Designing a minibinder against a DUF447 family protein

The target, a DUF447 family protein from Planctomycetota or possibly one domain of it: MPFQSELKIEKGNTLILEGLLTTIDSQGGCHLSAMGPRVNQSLDQFLLRPYQSSGMFGNLCASRSAVFHTTDDVLLLARVVTGSLTNVPLHRSAMNVQGFVLEESCHAWELSVESIDASHPRAEMVARVVGEHAGRSFLGFNRARHAVLEGAILVTRLGMLDHAEIVRQFRDLKILVTKTGGDREHEAFAILESRVQEAGPGEQ

The starting binder, 82 residues long: QSELAELFQEYAQEYEQYAEKVKKGKASNSVLVPIVIKLRDTLEEMKESGFDPEVIFKAKQMMLKLLMEDGDDDDDDDFLFD

Predicted complex (target, then binder):
């Protein structure tokens, strides 16, 4: 039986958190991905939906372990999403799973995967929280950081959506970055803009 | 290098054909899983062979486009790829 029922059936009582997932790779190193798990209100169950094509999927199958982080570091997020990150940020061994906790984040949850449904190209994994780490305070809303998050999502859809429409949305998002962003938010957005420009019209 | 790129394209075409059958109710989603694994493995081999990062990025985007066309996955969460 698929174990998506509680988290999917009760969507009104669940959230999608956007953040960063670390997994342990076959060489024992730290693999870092962006991920949007669905979580229950008590934050003790996570639904992960990795594509079976991802390196993250393979790591999760092998270790049954991960660490999910919330963060306000949108520059890190932009680098992860665009494949432009050269080194995994400072991290330490997790305490309760085979995994890694980023030294810099707002919060981290150590996850133990309880079930995997791999009958579809996009797998569904139910995980339970087995540890938590506090990090720096999340300062609240910032429209530039929101704009970078939306831009990162759009970058993952290059070639799927109309390129002119993506460019138009980036123009609107840039207004938010201009009004409320600092240097890191501007740099993050520029990385995403470069990706959109490199794709160009007619990319299918 | 060109053999790997051609193989990736062949698996992408195979995926597209079976995905169309799945959409029409003529095949199960499970037939797609082995093809996804072949796409993943071929992409990993392309990376290890030193393909231009832009070629790797375009191959990832093609694969993701194929996978997203299969259902309602886009409605439940925003995904970011690794």
């Amino acid at each position: 039986m698929p174990f998506q029922s509680e988290l999917k059936i009760e969507k009104g009582n669940t959230l999608i958190l956007e953040g960063l997932l670390t997994t342990i790779d076959s060489q024992g190193g730290c693999h870092l991905s962006a991920m949007g798990p669905r979580v229950n209100q008590s934050l003790d169950q996570f639904l992960l939906r990795p594509y079976q094509s991802s390196g993250m999927f393979g790591n999760l199958c092998a270790s049954r372990s991960a660490v999910f982080h919330t963060t306000d570091d949108v520059l890190l997020l932009a680098r992860v999403v665009t494949g432009s990150l050269t080194n995994v940020p400072l991290h330490r061994s997790a305490m309760n799973v085979q995994g890694f906790v980023l030294e810099e984040s707002c919060h981290a949850w150590e996850l133990s995967v309880e079930s995997i449904d791999a009958s579809h190209p996009r797998a569904e994994m139910v995980a339970r929280v087995v540890g938590e780490h506090a990090g720096r305070s999340f300062l609240g809303f910032n429209r530039a950081r929101h704009a970078v998050l939306e831009g990162a999502i759009l970058v993952t859809r290059l070639g799927m959506l109309d390129h002119a429409e993506i460019v138009r949305q980036f123009r609107d998002l840039k207004i938010l970055v201009t009004k409320t962003g600092g240097d890191r938010e501007h740099e993050a957005f520029a990385i995403l803009e470069s990706r959109v420009q490199e794709a160009g019209p007619g990319e299918q | 290098q060109s053999e790997l790129a051609e193989l990736f394209q062949e698996y992408a075409q195979e995926y597209e054909q079976y995905a169309e059958k799945v959409k029409k109710g003529k095949a199960s989603n499970s037939v797609l899983v082995p093809i996804v694994i072949k796409l993943r493995d071929t992409l990993e081999e392309m990376k290890e062979s030193g393909f231009d990062p832009e070629v790797i990025f375009k191959a990832k985007q093609m694969m993701l486009k194929l996978l997203m066309e299969d259902g309602d996955d886009d409605d439940d969460d925003d995904f970011l790829f690794d």

At the outset, binder helix 2 lies against the target's Gln52, Ser53, His120 and Pro121, while helix 3 reaches Tyr51, Met160 and Arg195. The binder's acidic tail meets target Lys11, Arg49 and Arg122. Every structure and binding effect described here is computed, not measured. Each round makes substitutions in the current lead, the best binder so far, and is judged against it.

1. Will the target be bound less tightly after p.Arg40Tyr and p.Asp76Ala? Yes, weaker binding is predicted. In helix 2, Arg40 hydrogen-bonds to the backbone of target Gln52, and the tail's Asp76 forms salt bridges with target Lys11 and Arg49. The variant cannot be placed reliably, and either lost charge could be responsible.

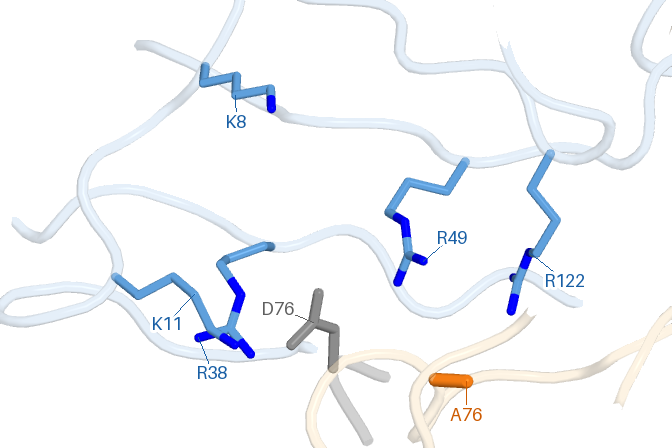
Binder p.Asp76Ala near target Lys11, Arg38 and Arg49, with the old side chain gray, the new one orange and target residues blue. These views use one predicted model apiece and draw its polar contacts as dashes; a bond that most other predictions lack is treated as absent in the text.

2. Do p.Lys58Pro, p.Asp73Glu and p.Asp82Gln improve recognition of the target? No, predicted recognition worsens. Lys58 has no steady partner, Asp73 pairs with target Arg49, and Asp82 hydrogen-bonds to the backbone of target Gly55 and Met56. No dependable pose emerges. Proline may disrupt helix 3, though the tail changes could also matter.

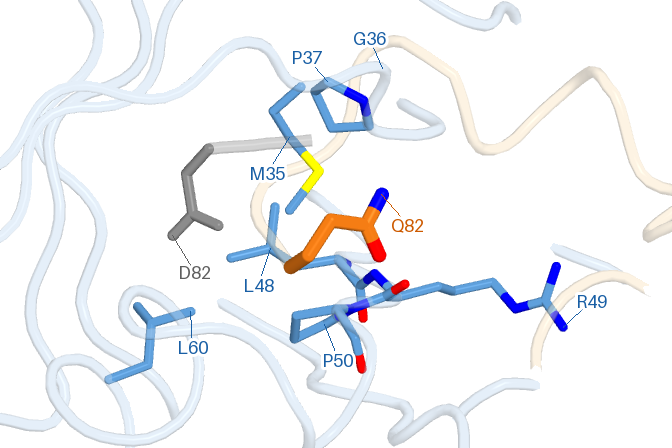
Binder p.Asp82Gln, laid onto the earlier pose, near target Met35, Arg49 and Pro50.

3. If you tried p.Met68Ile, what would you anticipate for binding? Essentially no predicted change. Met68, in helix 3, rests against target Arg157 and Met160, whereas the shorter isoleucine reaches only Met160. Target Arg122 also switches partners, from binder Asp77 to Asp78. The lead keeps methionine.

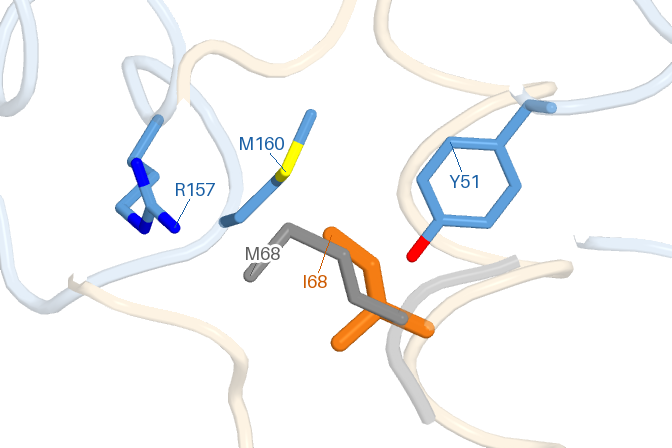
Binder p.Met68Ile with target Tyr51, Arg157 and Met160.

4. What's the binding verdict on p.Phe57Gln with p.Met63Gly? Unfavorable: computed binding weakens. Both sit in helix 3, with Phe57 against target Arg195 and Met63 against target Ser53. The variant's position is uncertain. Losing nonpolar bulk may hurt, as may glycine's tendency to loosen a helix.

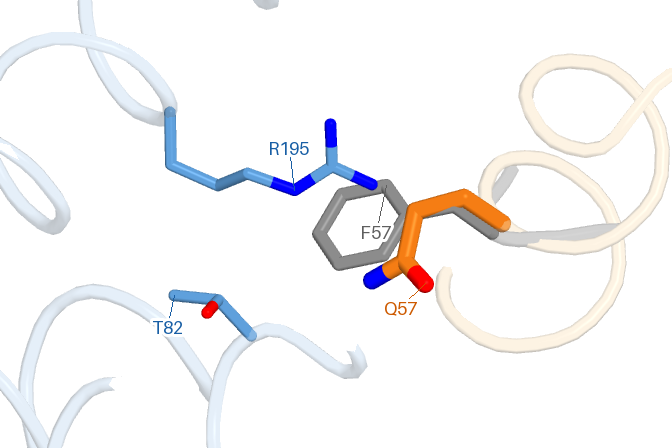
Binder p.Phe57Gln, laid onto the earlier pose, with target Thr82 and Arg195.

5. Will the target be bound less tightly after p.Leu80Gln? No, far more tightly, by prediction. The tail's Leu80 only grazes target Ala34, Met35 and Thr156. Glutamine hydrogen-bonds to the backbone of target Arg49 and Tyr51 and nestles against Pro50, Tyr51 and Met56. Its amide probably anchors the tail through backbone groups that a leucine side chain cannot satisfy. This becomes the current lead.

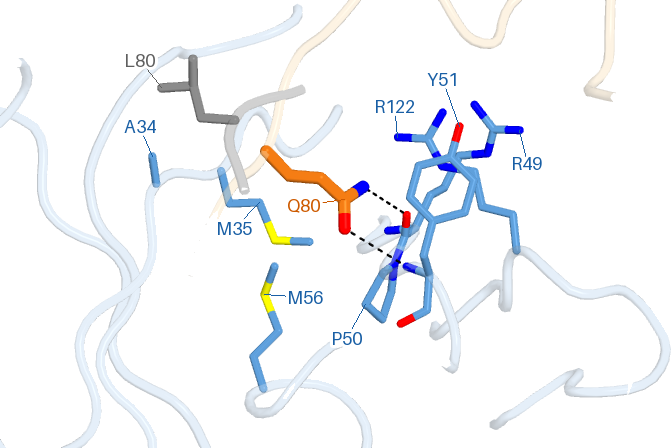
Binder p.Leu80Gln with target Arg49, Pro50, Tyr51 and Met56.

6. Does p.Leu64Lys improve recognition? No, modelled recognition worsens sharply. Leu64, in helix 3, lies against target Tyr51 and Thr156. Lysine hydrogen-bonds to Thr156 and touches Met160 but leaves Tyr51. The new bonds apparently cannot replace a nonpolar fit against that ring.

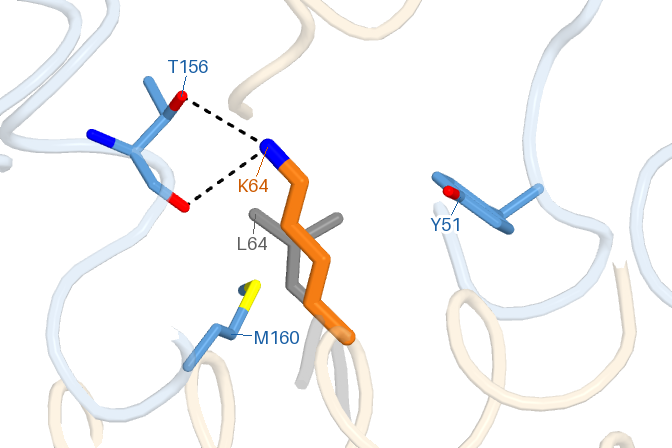
Binder p.Leu64Lys with target Tyr51, Thr156 and Met160.

7. What would you anticipate from p.Met63Thr with p.Phe79Ile? A predicted improvement. Thr63 retains only a faint touch on target Ser53. In the tail, Ile79 keeps phenylalanine's backbone bond to target Gly36 and its contacts with Glu18, Ala34, Leu77 and Ile153, exchanging Leu149 for Met35 and Val81. Binder Asp76 also gains salt bridges with target Lys11 and Arg38. Isoleucine may suit this largely nonpolar pocket, but neither substitution can be credited alone. Both enter the lead.

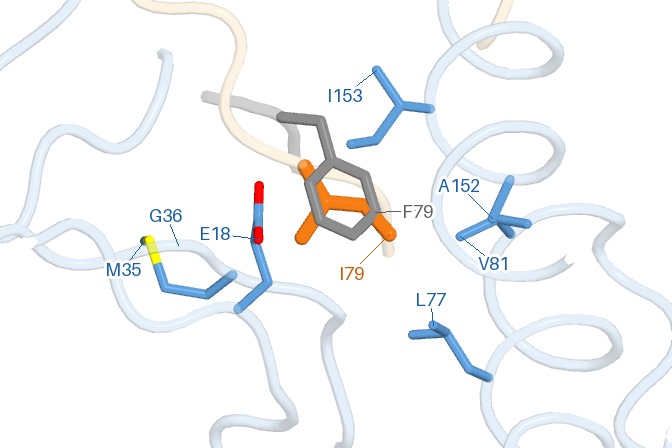
Binder p.Phe79Ile with target Glu18, Met35, Leu77, Val81 and Ile153.

8. What's the verdict on p.Arg40Tyr with p.Leu64Ile? Very unfavorable: much weaker predicted binding. Arg40's bond to the target Gln52 backbone and Leu64's contact with target Tyr51 are both at stake, and no trustworthy pose results. Tyr40 has now appeared in two weaker variants, though never alone, and isoleucine's branching may also fit helix 3 poorly.

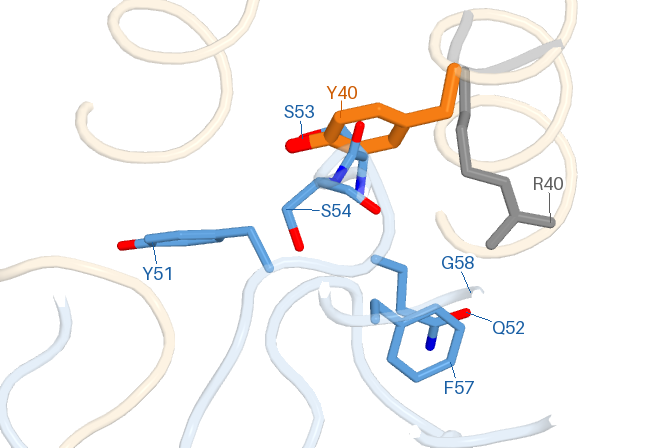
Binder p.Arg40Tyr, laid onto the earlier pose, near target Gln52, Ser53 and Ser54.

9. Will the target be bound less tightly after p.Phe81Gln? Yes, far less tightly in the prediction. Both versions of this tail residue make a backbone hydrogen bond with target Ala34 and touch target Val81, so the contacts do not explain the drop. A large nonpolar ring may simply cover this surface better than an amide.

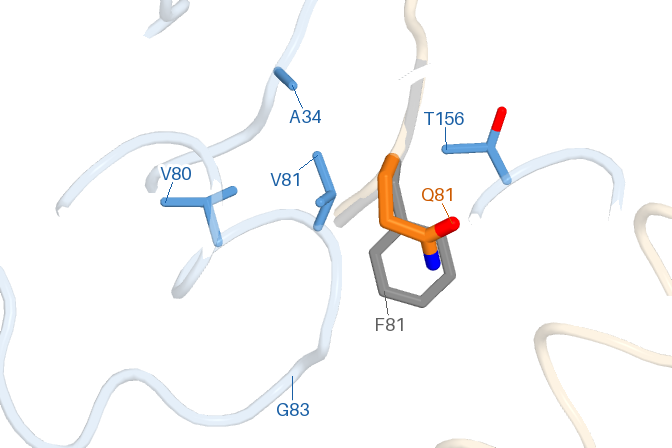
Binder p.Phe81Gln with target Ala34, Val80, Val81 and Thr156.

10. Do p.Val36Ser, p.Pro53Ala and p.Phe57Trp improve recognition? No, computed recognition is about the same. Trp57 keeps phenylalanine's contacts with target Thr82, Gly83 and Arg195 and adds hydrogen bonding to the Val81 and Thr82 backbone. In helix 2, Ser36 retains target Gln52 but loses Ser53 and Pro121. Binder position 53 has no steady partner either way. Gains and losses may cancel, and the lead stands.

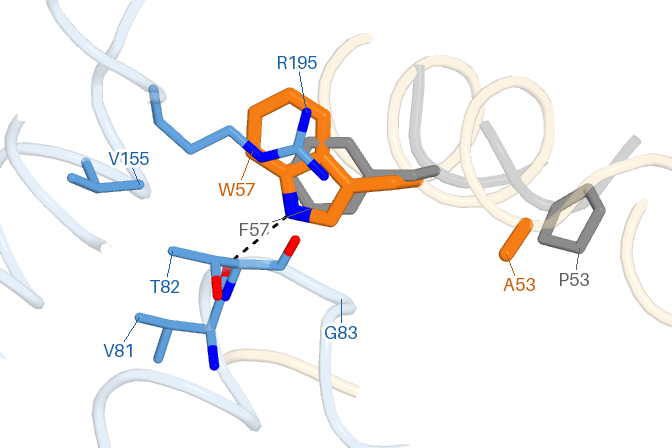
Binder p.Phe57Trp and p.Pro53Ala, with target Val81, Thr82, Gly83 and Arg195.

11. If you tried p.Leu64Asn with p.Ile79Val, what would you expect? A decline in predicted binding. Asn64 loses target Tyr51 and merely brushes Ser53. The smaller Val79 gains a backbone bond to target Glu18 but no longer reaches Leu77 or Val81. Either loss of nonpolar contact could account for the result.

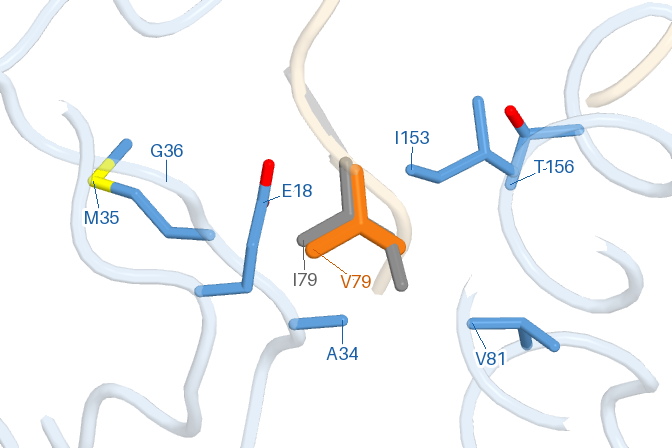
Binder p.Ile79Val with target Glu18, Ala34, Met35, Val81 and Ile153.

12. What's the verdict on p.Tyr15Phe, p.Ile37His and p.Phe57Trp? Favorable: stronger modelled binding. In helix 1, Phe15 gives up a marginal touch on target Pro121. In helix 2, His37 hydrogen-bonds to target Gln52, which isoleucine only skims. Trp57 again bonds to the target's Val81 and Thr82 backbone, now touching Val155 in place of Gly83. The added polar bonds plausibly help, although tryptophan brought no net gain with different companions in round 10. All three join the lead.

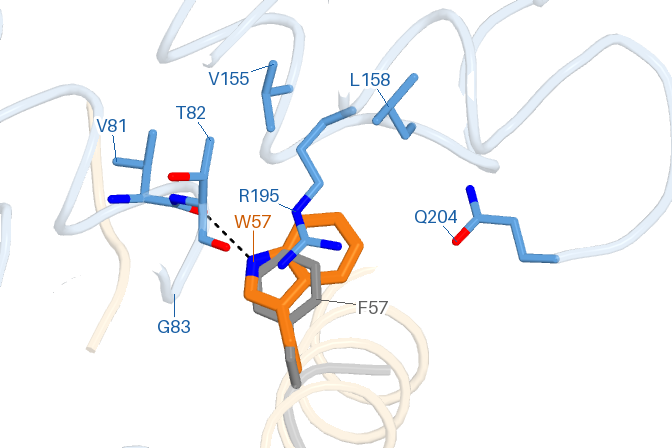
Binder p.Phe57Trp with target Val81, Thr82, Val155 and Arg195.

13. Will the target be bound less tightly after p.Asp76Trp, p.Ile79Phe and p.Asp82Thr? Yes, predicted binding is much weaker. Trp76 trades salt bridges with target Lys11 and Arg38 for contact with Ile153. Phe79 loses the bond to target Gly36 and touches only Val81. Binder Thr82 keeps none of aspartate's hydrogen bonds to target His31, Ser33, Gly55 and Met56. The tail seems to shift out of place, with no single cause isolated.

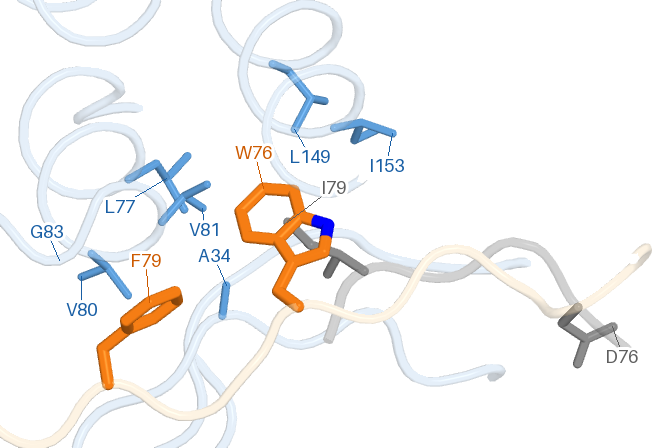
Binder p.Ile79Phe and p.Asp76Trp, with the old binder laid onto the new pose, near target Val81, Leu149 and Ile153.

14. Do p.Asn29Tyr, p.Glu54Asp and p.Ile79Phe improve recognition? No, predicted recognition is essentially unaffected. In helix 2, Tyr29 leans on target His120 instead of hydrogen-bonding to it. In helix 3, Asp54 preserves the salt bridge with target Arg195. Phe79 here keeps its bond to target Gly36 and sits against Leu77, Leu149 and Ile153, suggesting that phenylalanine alone does not explain round 13. The lead is unchanged.

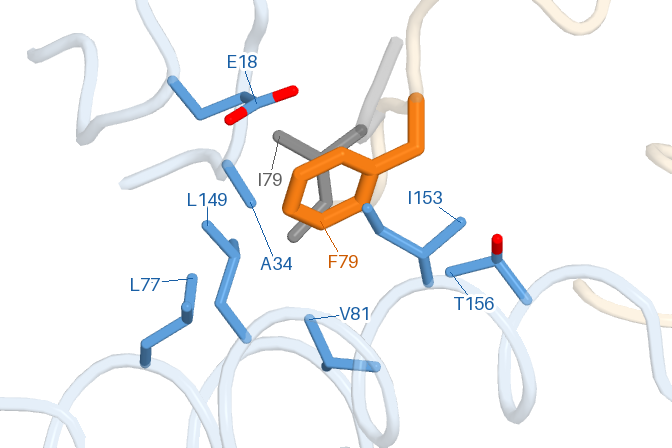
Binder p.Ile79Phe with target Glu18, Leu77, Leu149 and Ile153.

15. What would you anticipate from p.Glu69Ile with p.Phe81Val? A steep decline in computed binding. In helix 3, Ile69 loses glutamate's contact with target Met160. Binder Val81 keeps its backbone bond to target Ala34 and still touches the target's own Val81, but loses Thr156. Together with round 9, this suggests that position 81 needs bulk as well as nonpolar character, though Ile69 may contribute.

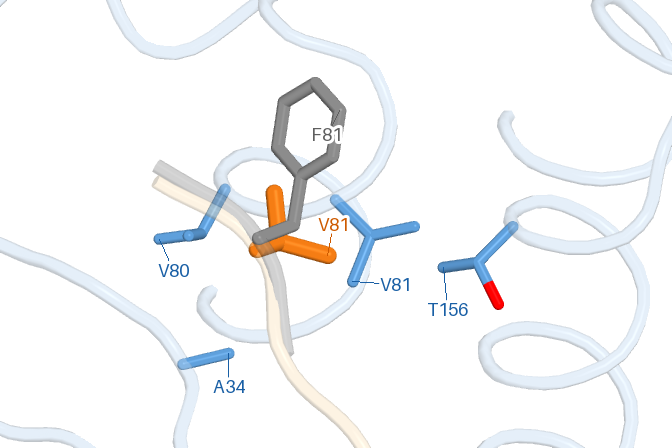
Binder p.Phe81Val with target Ala34, Val80, Val81 and Thr156.

The best design comes from round 12 and is predicted to bind far better than the start, with a confidently modelled interface. It carries p.Tyr15Phe, p.Ile37His, p.Phe57Trp, p.Met63Thr, p.Phe79Ile and p.Leu80Gln.

Its sequence: QSELAELFQEYAQEFEQYAEKVKKGKASNSVLVPIVHKLRDTLEEMKESGFDPEVIWKAKQMTLKLLMEDGDDDDDDDIQFD

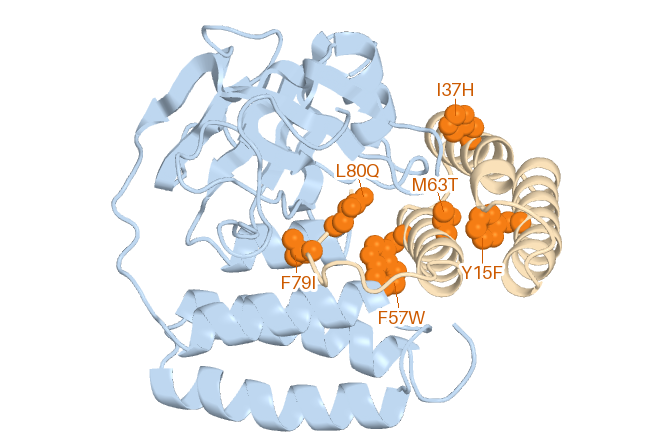
The final complex, with the target pale blue, the binder pale orange and side chains that differ from the start as orange spheres.

What does this target want from a binder? The predictions favor a firmly seated tail. The clearest requirements are glutamine at binder position 80, bonding to the target's Arg49 and Tyr51 backbone, and phenylalanine at 81, beside target Val81. They also favor a sizeable nonpolar residue, isoleucine or phenylalanine, at 79. Less certainly, they favor aspartate at 76 for target Lys11 and Arg38, and at 82 for the target's His31 to Ser33 strand and Gly55 backbone.

On the helices, the predictions favor leucine at 64 against target Tyr51. From combined substitutions only, they also support an aromatic residue at 57, and His37 and Arg40 facing target Gln52. The changes they most clearly disfavor are lysine at 64 and glutamine at 81. Shrinking position 81, removing the tail's anchoring charges and putting proline or glycine into helix 3 also look unwise.